# Design review: a minibinder against a phage gp6-like head-tail connector protein

Target, a bacterial phage gp6-like head-tail connector protein: MYITLEQAKKHLLVDEDFRADDMYILDLIAVAEDSVSKHLDIALDELEVGGTLPPAIIHAMLLMIGNLYANREPVSYGTVVKIPYSYEYLIGLYRKYTIK

Starting binder, 67 residues: GEKKLFHFQVELPNEDGKPETYVMAARMTEEEAEEFLEKLKKEAEKDPRMAKIYEAFKENMKEVLNQ

Backbone model:
């Protein structure tokens, strides 16, 4: 995992002592990592620099996590959430232009 | 039923023609996922943009439930 639970909670402004959403936030981290990998069509380990990801990619993942967390439904199944254009900008710095 | 993590993403053009990313992530039982898929299918019959969302979720369901 390239984003820790602690890092995600800091971004979300969730207190470290508030643990009620820990499992859900871990789910969102996994979703963000898989989503970016699929969006770029590249394994994340190919983007690694010194055992971590470029700051732009980390920020893009945190944007996705933040928007999913802020827009979570009270009911048990999901809502489709629009991610801000800044995500597209950040991902675009690493996007390879190939026809799929 | 047991809840499993479903998620997908899709790019759709906005009214200005620029790409926007839409995502969903939720834990659902298989029954809840089937209900959500049926909802998306009905939306897709009325709106071509929803067809891309429907296909994205349908594909993710295959990945989650066939594992």
């Amino acid at each position: 995992m390239y984003i820790t639970l602690e890092q995600a909670k800091k971004h979300l402004l969730v207190d470290e002592d508030f643990r009620a959403d820990d499992m859900y936030i871990l789910d969102l981290i996994a979703v963000a990592e898989d989503s970016v990998s699929k969006h770029l069509d590249i394994a994340l380990d190919e983007l690694e620099v010194g055992g971590t990801l470029p700051p732009a990619i980390i920020h893009a993942m945190l944007l996705m996590i933040g928007n999913l967390y802020a827009n979570r439904e009270p009911v048990s199944y999901g809502t489709v959430v629009k991610i801000p254009y800044s995500y597209e900008y950040l991902i675009g710095l690493y996007r390879k232009y190939t026809i799929k | 039923g047991e809840k499993k993590l479903f998620h997908f993403q899709v790019e759709l053009p906005n009214e200005d023609g620029k790409p926007e990313t839409y995502v969903m992530a939720a834990r659902m039982t298989e029954e809840e996922a089937e209900e959500f898929l049926e909802k998306l299918k009905k939306e897709a019959e009325k709106d071509p943009r929803m067809a891309k969302i429907y296909e994205a979720f349908k594909e993710n369901m295959k990945e989650v439930l066939n594992q």

The site combined a helical surface of the target with an extended loop. The binder's second strand paired with the backbone of target Val81 and Ile83 in that loop and reached the hydrophobic target residues Met64 and Leu68. Its first strand lay along the target helix bearing Asp27, Val31, Asp34, Ser35 and His39. All structures and binding effects here are computed estimates that would need experimental confirmation.

## Trial 1: K3R and V23A

All told, the K3R/V23A variant was predicted to bind about as well as the starting design, which remained the running best. Binder Val23 had touched target Met64, Leu68 and Ile83. Alanine reached only Ile83 of these but kept the backbone hydrogen bond to target Val81, suggesting that strand pairing mattered more than side-chain bulk. Binder loop position 3 made no steady contact as either residue.

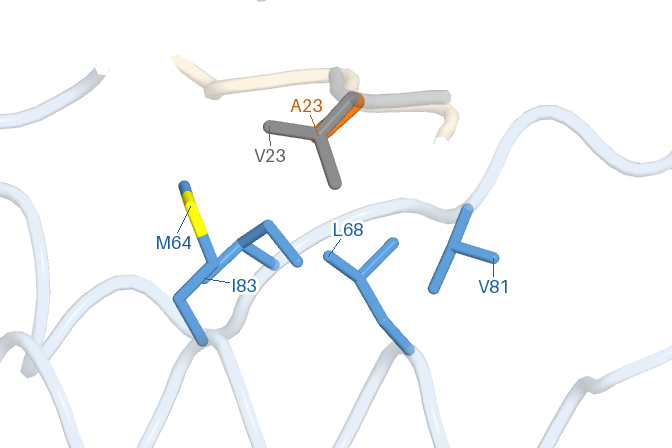
V23A beside target Met64, Leu68, Val81 and Ile83, with the old side chain gray, the new one orange and target residues blue. Only one of the repeated predictions is pictured each time, with dashes for its possible hydrogen bonds; the description keeps to bonds found in a majority of the models.

## Trial 2: V10R and V23A

With V10R and V23A, the modelled binder performed like the running best and was not kept. Binder position 10 stayed clear of the target, while Ala23 touched target Met64 and Ile83. The first strand lost hydrogen bonds to target Asp34 and Ser35 at no evident net cost, so these may have contributed little.

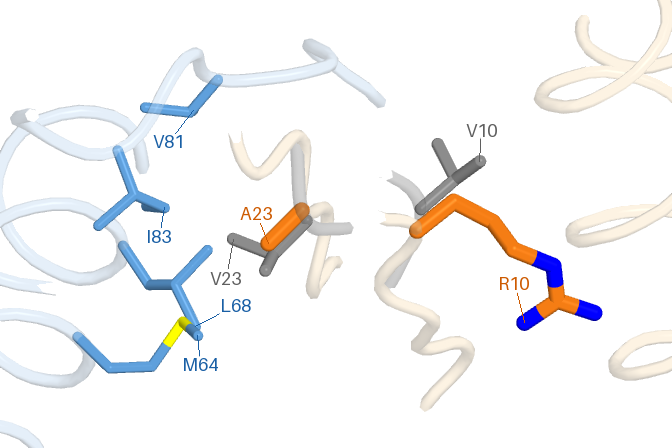
V23A and V10R, with target Met64, Leu68, Val81 and Ile83.

## Trial 3: L5F and V23F

The binder bearing L5F and V23F was predicted to underperform the running best by a wide margin. Binder Leu5 had rested against target Asp27 and Val31, and binder Val23 against the hydrophobic patch. The variant could not be placed reliably, leaving its contacts unknown. A ring at position 23 may have crowded the paired backbones, but either substitution could have been responsible.

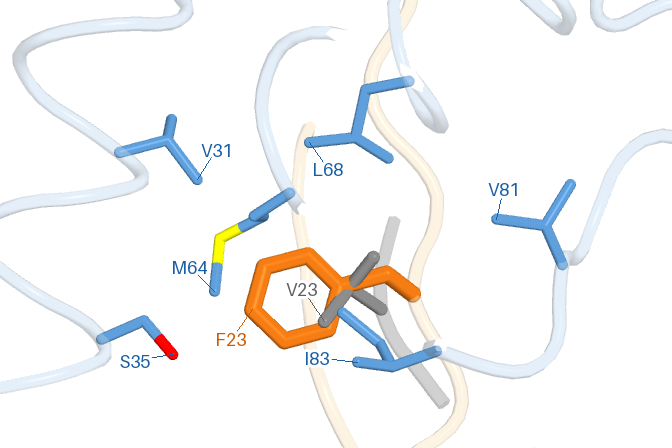
V23F among target Val31, Met64, Leu68, Val81 and Ile83.

## Trial 4: H7F, V23F and M24G

Overall, the H7F/V23F/M24G variant was predicted to bind far more weakly, and no dependable pose emerged. Phenylalanine could not supply binder His7's hydrogen bond to target Asp34, and glycine removed the side chain that had lain along target Gly78, Thr79 and Val80. V23F again accompanied a large loss, consistent with crowding but not proof of it.

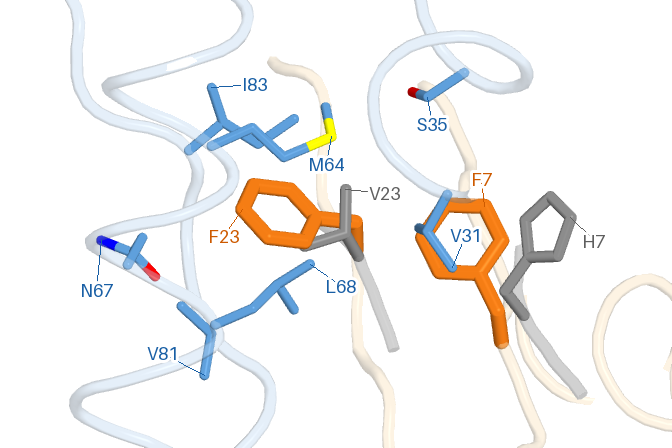
V23F and H7F, with target Val31, Ser35, Met64, Leu68 and Ile83.

## Trial 5: K3R and R27N

Assessed with K3R and R27N, the binder fell below the running best in the predictions, and its placement was uncertain. Binder Arg27 had formed a salt bridge with target Asp27, which the shorter, neutral asparagine could not reproduce. That loss seemed the likelier cause, since K3R had been tolerated in trial 1.

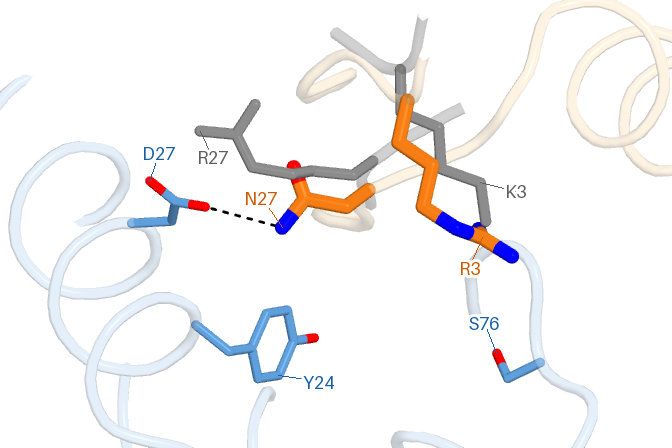
R27N and K3R, with target Tyr24, Asp27 and Ser76.

## Trial 6: D16N and V23A

The binder bearing D16N and V23A was computed to perform like the running best, still the starting design. Binder loop position 16 had no lasting target contact with or without its charge. Binder Ala23 again gave up target Leu68 while keeping the backbone bond to target Val81, an interaction that does not require a large side chain.

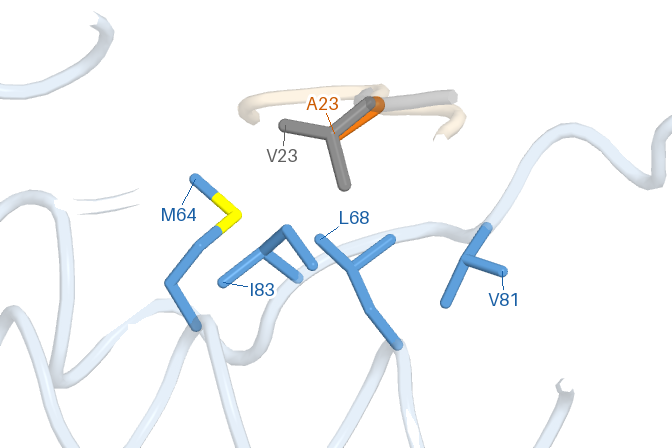
V23A, with target Met64, Leu68, Val81 and Ile83.

## Trial 7: K3R and F57M

All told, the K3R/F57M variant was predicted to bind more strongly and became the running best. Neither binder position 3 nor position 57, in the second helix, steadily touched the target before or after. The contacts did not explain the gain, and both substitutions were carried forward.

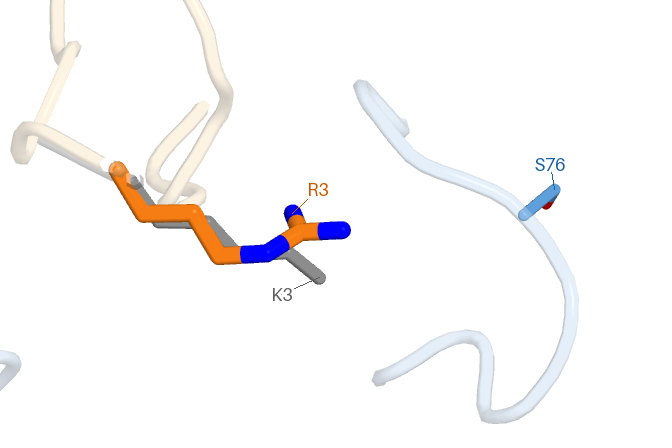
K3R, with target Ser76.

## Trial 8: Q9M and M24E

With Q9M and M24E, the modelled binder underperformed the running best. Binder Met9 kept glutamine's packing against target Ser35 and His39 but lost its hydrogen bond to the Ser35 backbone. Binder Glu24 only grazed target Leu68, Thr79 and Val80, whereas methionine had lain against the loop. Putting a charge beside this largely nonpolar surface was a plausible cause, though it was not tested alone.

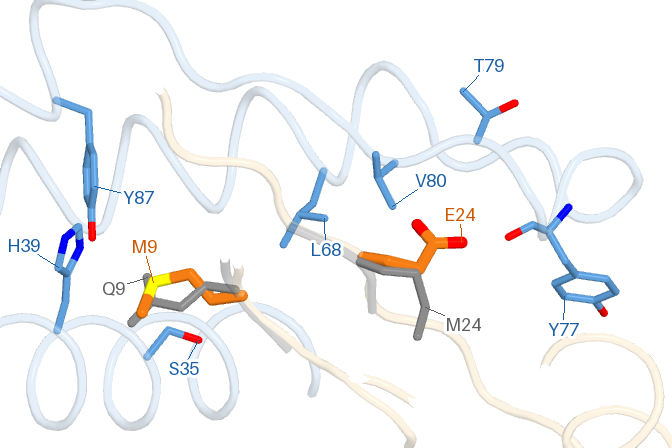
Q9M and M24E, with target Ser35, His39, Leu68, Thr79 and Val80.

## Trial 9: L5I and V23I

The binder bearing L5I and V23I was predicted to fall short of the running best. Binder Ile5 retained target Asp27 and Val31, and binder Ile23 kept valine's partners while adding packing against target Val81. Elsewhere, binder Glu11 lost its packing against target Glu88. Extra bulk at position 23 or altered branching at position 5 may have strained the fit, but the contacts gave no clear answer.

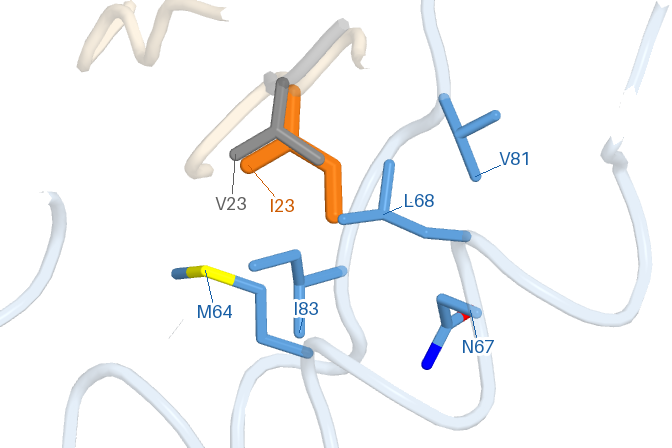
V23I among target Met64, Asn67, Leu68, Val81 and Ile83.

## Trial 10: L5N and Y22I

Taken together, L5N and Y22I gave much weaker predicted binding, without a trustworthy pose. Binder Tyr22 had lain against target Val80 and Lys82, and isoleucine may have covered them less well than a broad ring. Asparagine at binder position 5 also put a polar group where leucine had met target Val31. The two effects could not be separated.

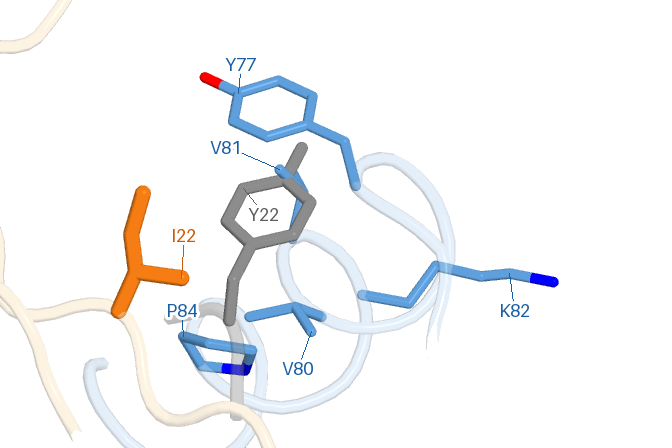
Y22I, with target Tyr77, Val80, Val81, Lys82 and Pro84.

## Trial 11: Q9M, V10R and L37A

Assessed with Q9M, V10R and L37A, the binder outperformed the running best in the predictions, and all three were carried forward. Binder Met9 again packed against target Ser35 and His39 without glutamine's hydrogen bond, while binder positions 10 and 37 remained off the interface. Binder Thr21 gained contact with target His39, and binder Glu63 lost its salt bridge to target Lys38. Packing around His39 may have helped, but Q9M had also appeared in a poorer variant, and no single substitution could be credited.

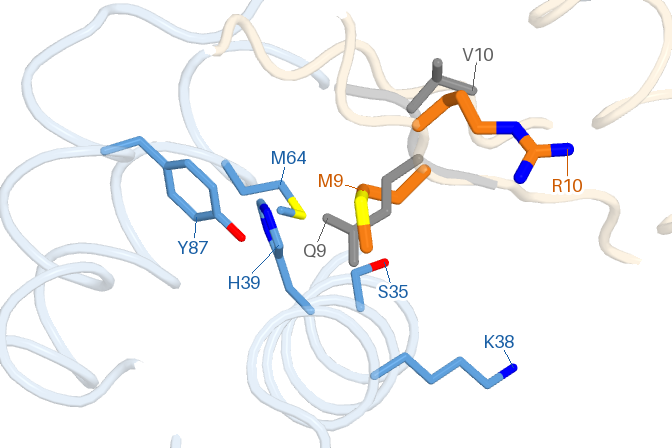
Q9M and V10R, with target Ser35, Lys38, His39, Met64 and Tyr87.

## Trial 12: G1S and V23A

The binder bearing G1S and V23A was predicted to outperform the running best and replaced it. Binder position 1 made no steady contact either way. Binder Ala23 kept its backbone bond to target Val81 and its contact with Ile83 but released target Met64 and Leu68. The reduced packing did not explain the gain. Earlier V23A variants had been neutral, so the difference could have come from G1S or from the substitutions acquired since.

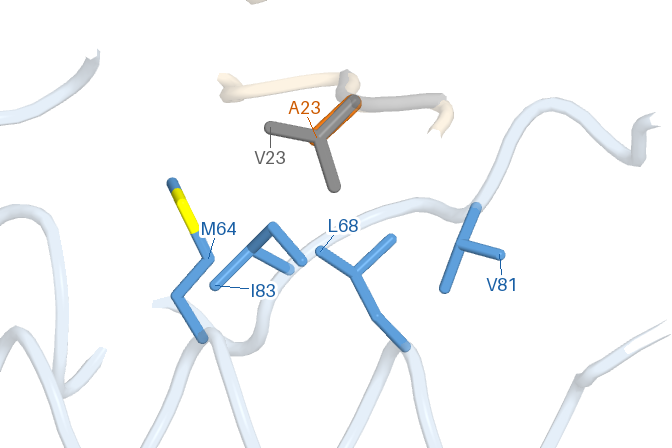
V23A, with target Met64, Leu68, Val81 and Ile83.

## Trial 13: E2P and K18I

Overall, the E2P/K18I variant was predicted to bind more strongly and became the running best. Binder Lys18 had lacked a steady partner, whereas Ile18 packed against target Tyr85, and binder Glu11 regained its packing against target Glu88. A hydrophobic side chain meeting an aromatic ring offered a reasonable explanation, although binder Pro2, which made no steady contact, could also have contributed.

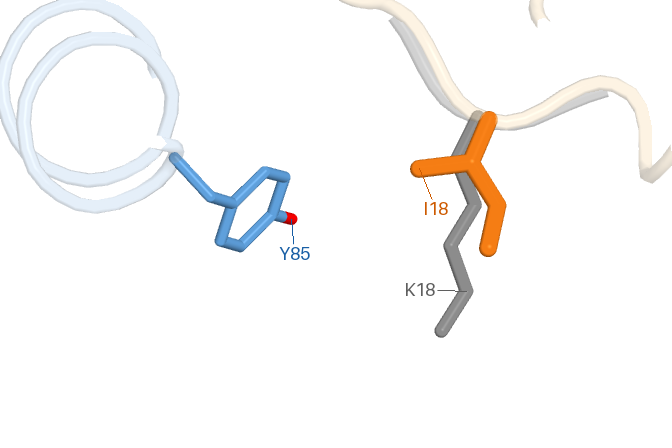
K18I beside target Tyr85.

## Trial 14: M9E, A26P and E35Q

With M9E, A26P and E35Q, the modelled binder fell far below the running best and had no reliable placement. Binder Met9 had contacted target Ser35 and His39, binder Ala26 had brushed target Gly78, and binder Glu35 had leaned on target Tyr77. Proline lacks a backbone amide hydrogen and may have distorted the second strand, while the new charge at position 9 was another possible cause.

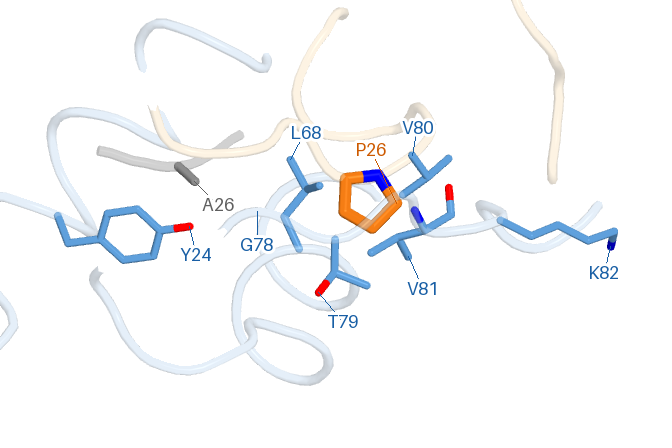
A26P laid onto the earlier design's pose, with target Tyr24, Leu68, Gly78, Thr79 and Val80.

## Trial 15: E20G, A25E and L40F

The binder bearing E20G, A25E and L40F was predicted to do far worse than the running best, with no convincing bound arrangement. Binder Ala25 had sat against target Val31 and made a backbone hydrogen bond to target Tyr24, so glutamate may have been too large and polar there. Glycine removed binder Glu20's side chain from beside target Lys82 and may have loosened the strand. Binder Leu40 had only skimmed target Val80, but enlarging it could have disturbed the fold.

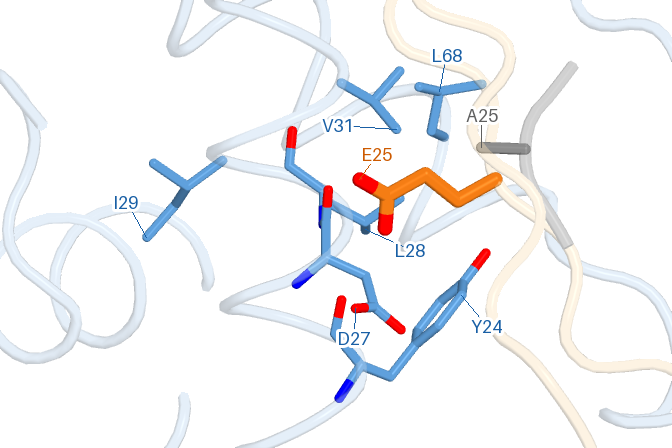
A25E laid onto the earlier design's pose, with target Tyr24, Asp27, Leu28, Val31 and Leu68.

## Trial 16: L5F and E11Q

All told, the L5F/E11Q variant was predicted to bind far more weakly. Binder Phe5 reached target Tyr24, Leu28 and Val31 in addition to Asp27. Binder Gln11 kept the hydrogen bond to target His39 and replaced a like-charge approach to target Glu88 with a hydrogen bond, but lost the salt bridge to target Arg95. That bridge may have outweighed the additions. Alternatively, the ring may have shifted the strands, since binder Met9 and Ala25 lost their packing against target His39 and Val31, respectively.

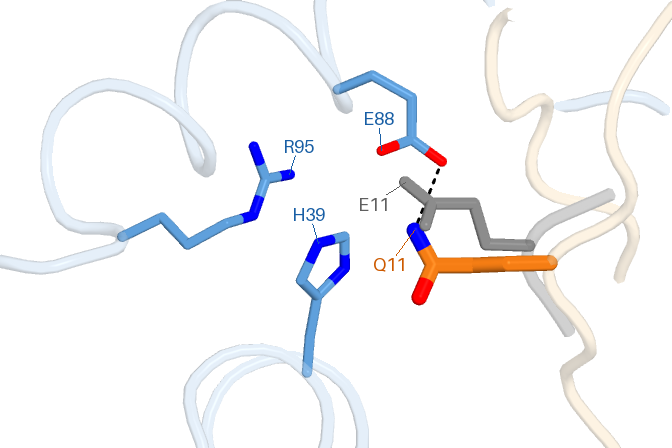
E11Q, with target His39, Glu88 and Arg95.

## The best design

The best design came from trial 13 and was predicted to be far better than the start. It carried G1S, E2P, K3R, Q9M, V10R, K18I, V23A, L37A and F57M.

Final sequence: SPRKLFHFMRELPNEDGIPETYAMAARMTEEEAEEFAEKLKKEAEKDPRMAKIYEAMKENMKEVLNQ

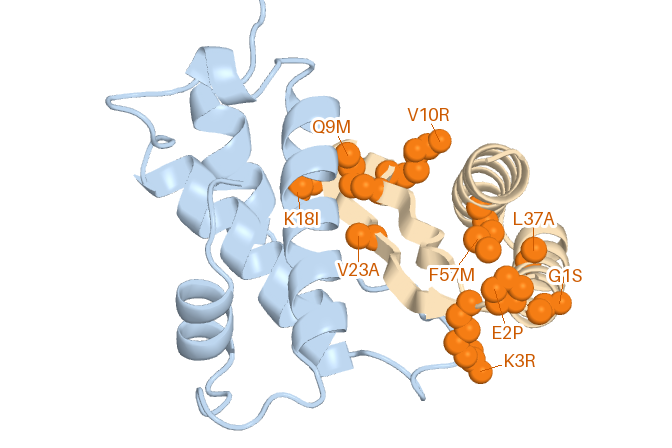
The final complex, with the target pale blue, the binder pale orange and side chains that differ from the start as orange spheres.

## What this target wants from a binder

The predictions favored a strand paired with the target loop, with binder positions 21 and 23 bonded to the backbones of target Ile83 and Val81. Position 23 was best kept small, as alanine or valine. Around it, the favored design placed binder Tyr22 against target Val80 and Lys82, binder Met24 along target Gly78 and Thr79, and the small binder Ala25 against target Val31. Hydrophobic side chains at binder position 18, facing target Tyr85, and position 9, facing target Ser35 and His39, accompanied predicted gains. Two salt bridges appeared worth keeping: binder Glu11 to target Arg95 and binder Arg27 to target Asp27.

The predictions disfavored variants that enlarged binder position 23, put glutamate at 9, 24 or 25, introduced glycine or proline into the second strand, replaced Leu5 or Tyr22, or neutralized either of those salt bridges. Every trial combined substitutions, and several retained ones made no steady target contact, so these preferences remain inferences. Added contacts alone were a poor guide to better predicted binding.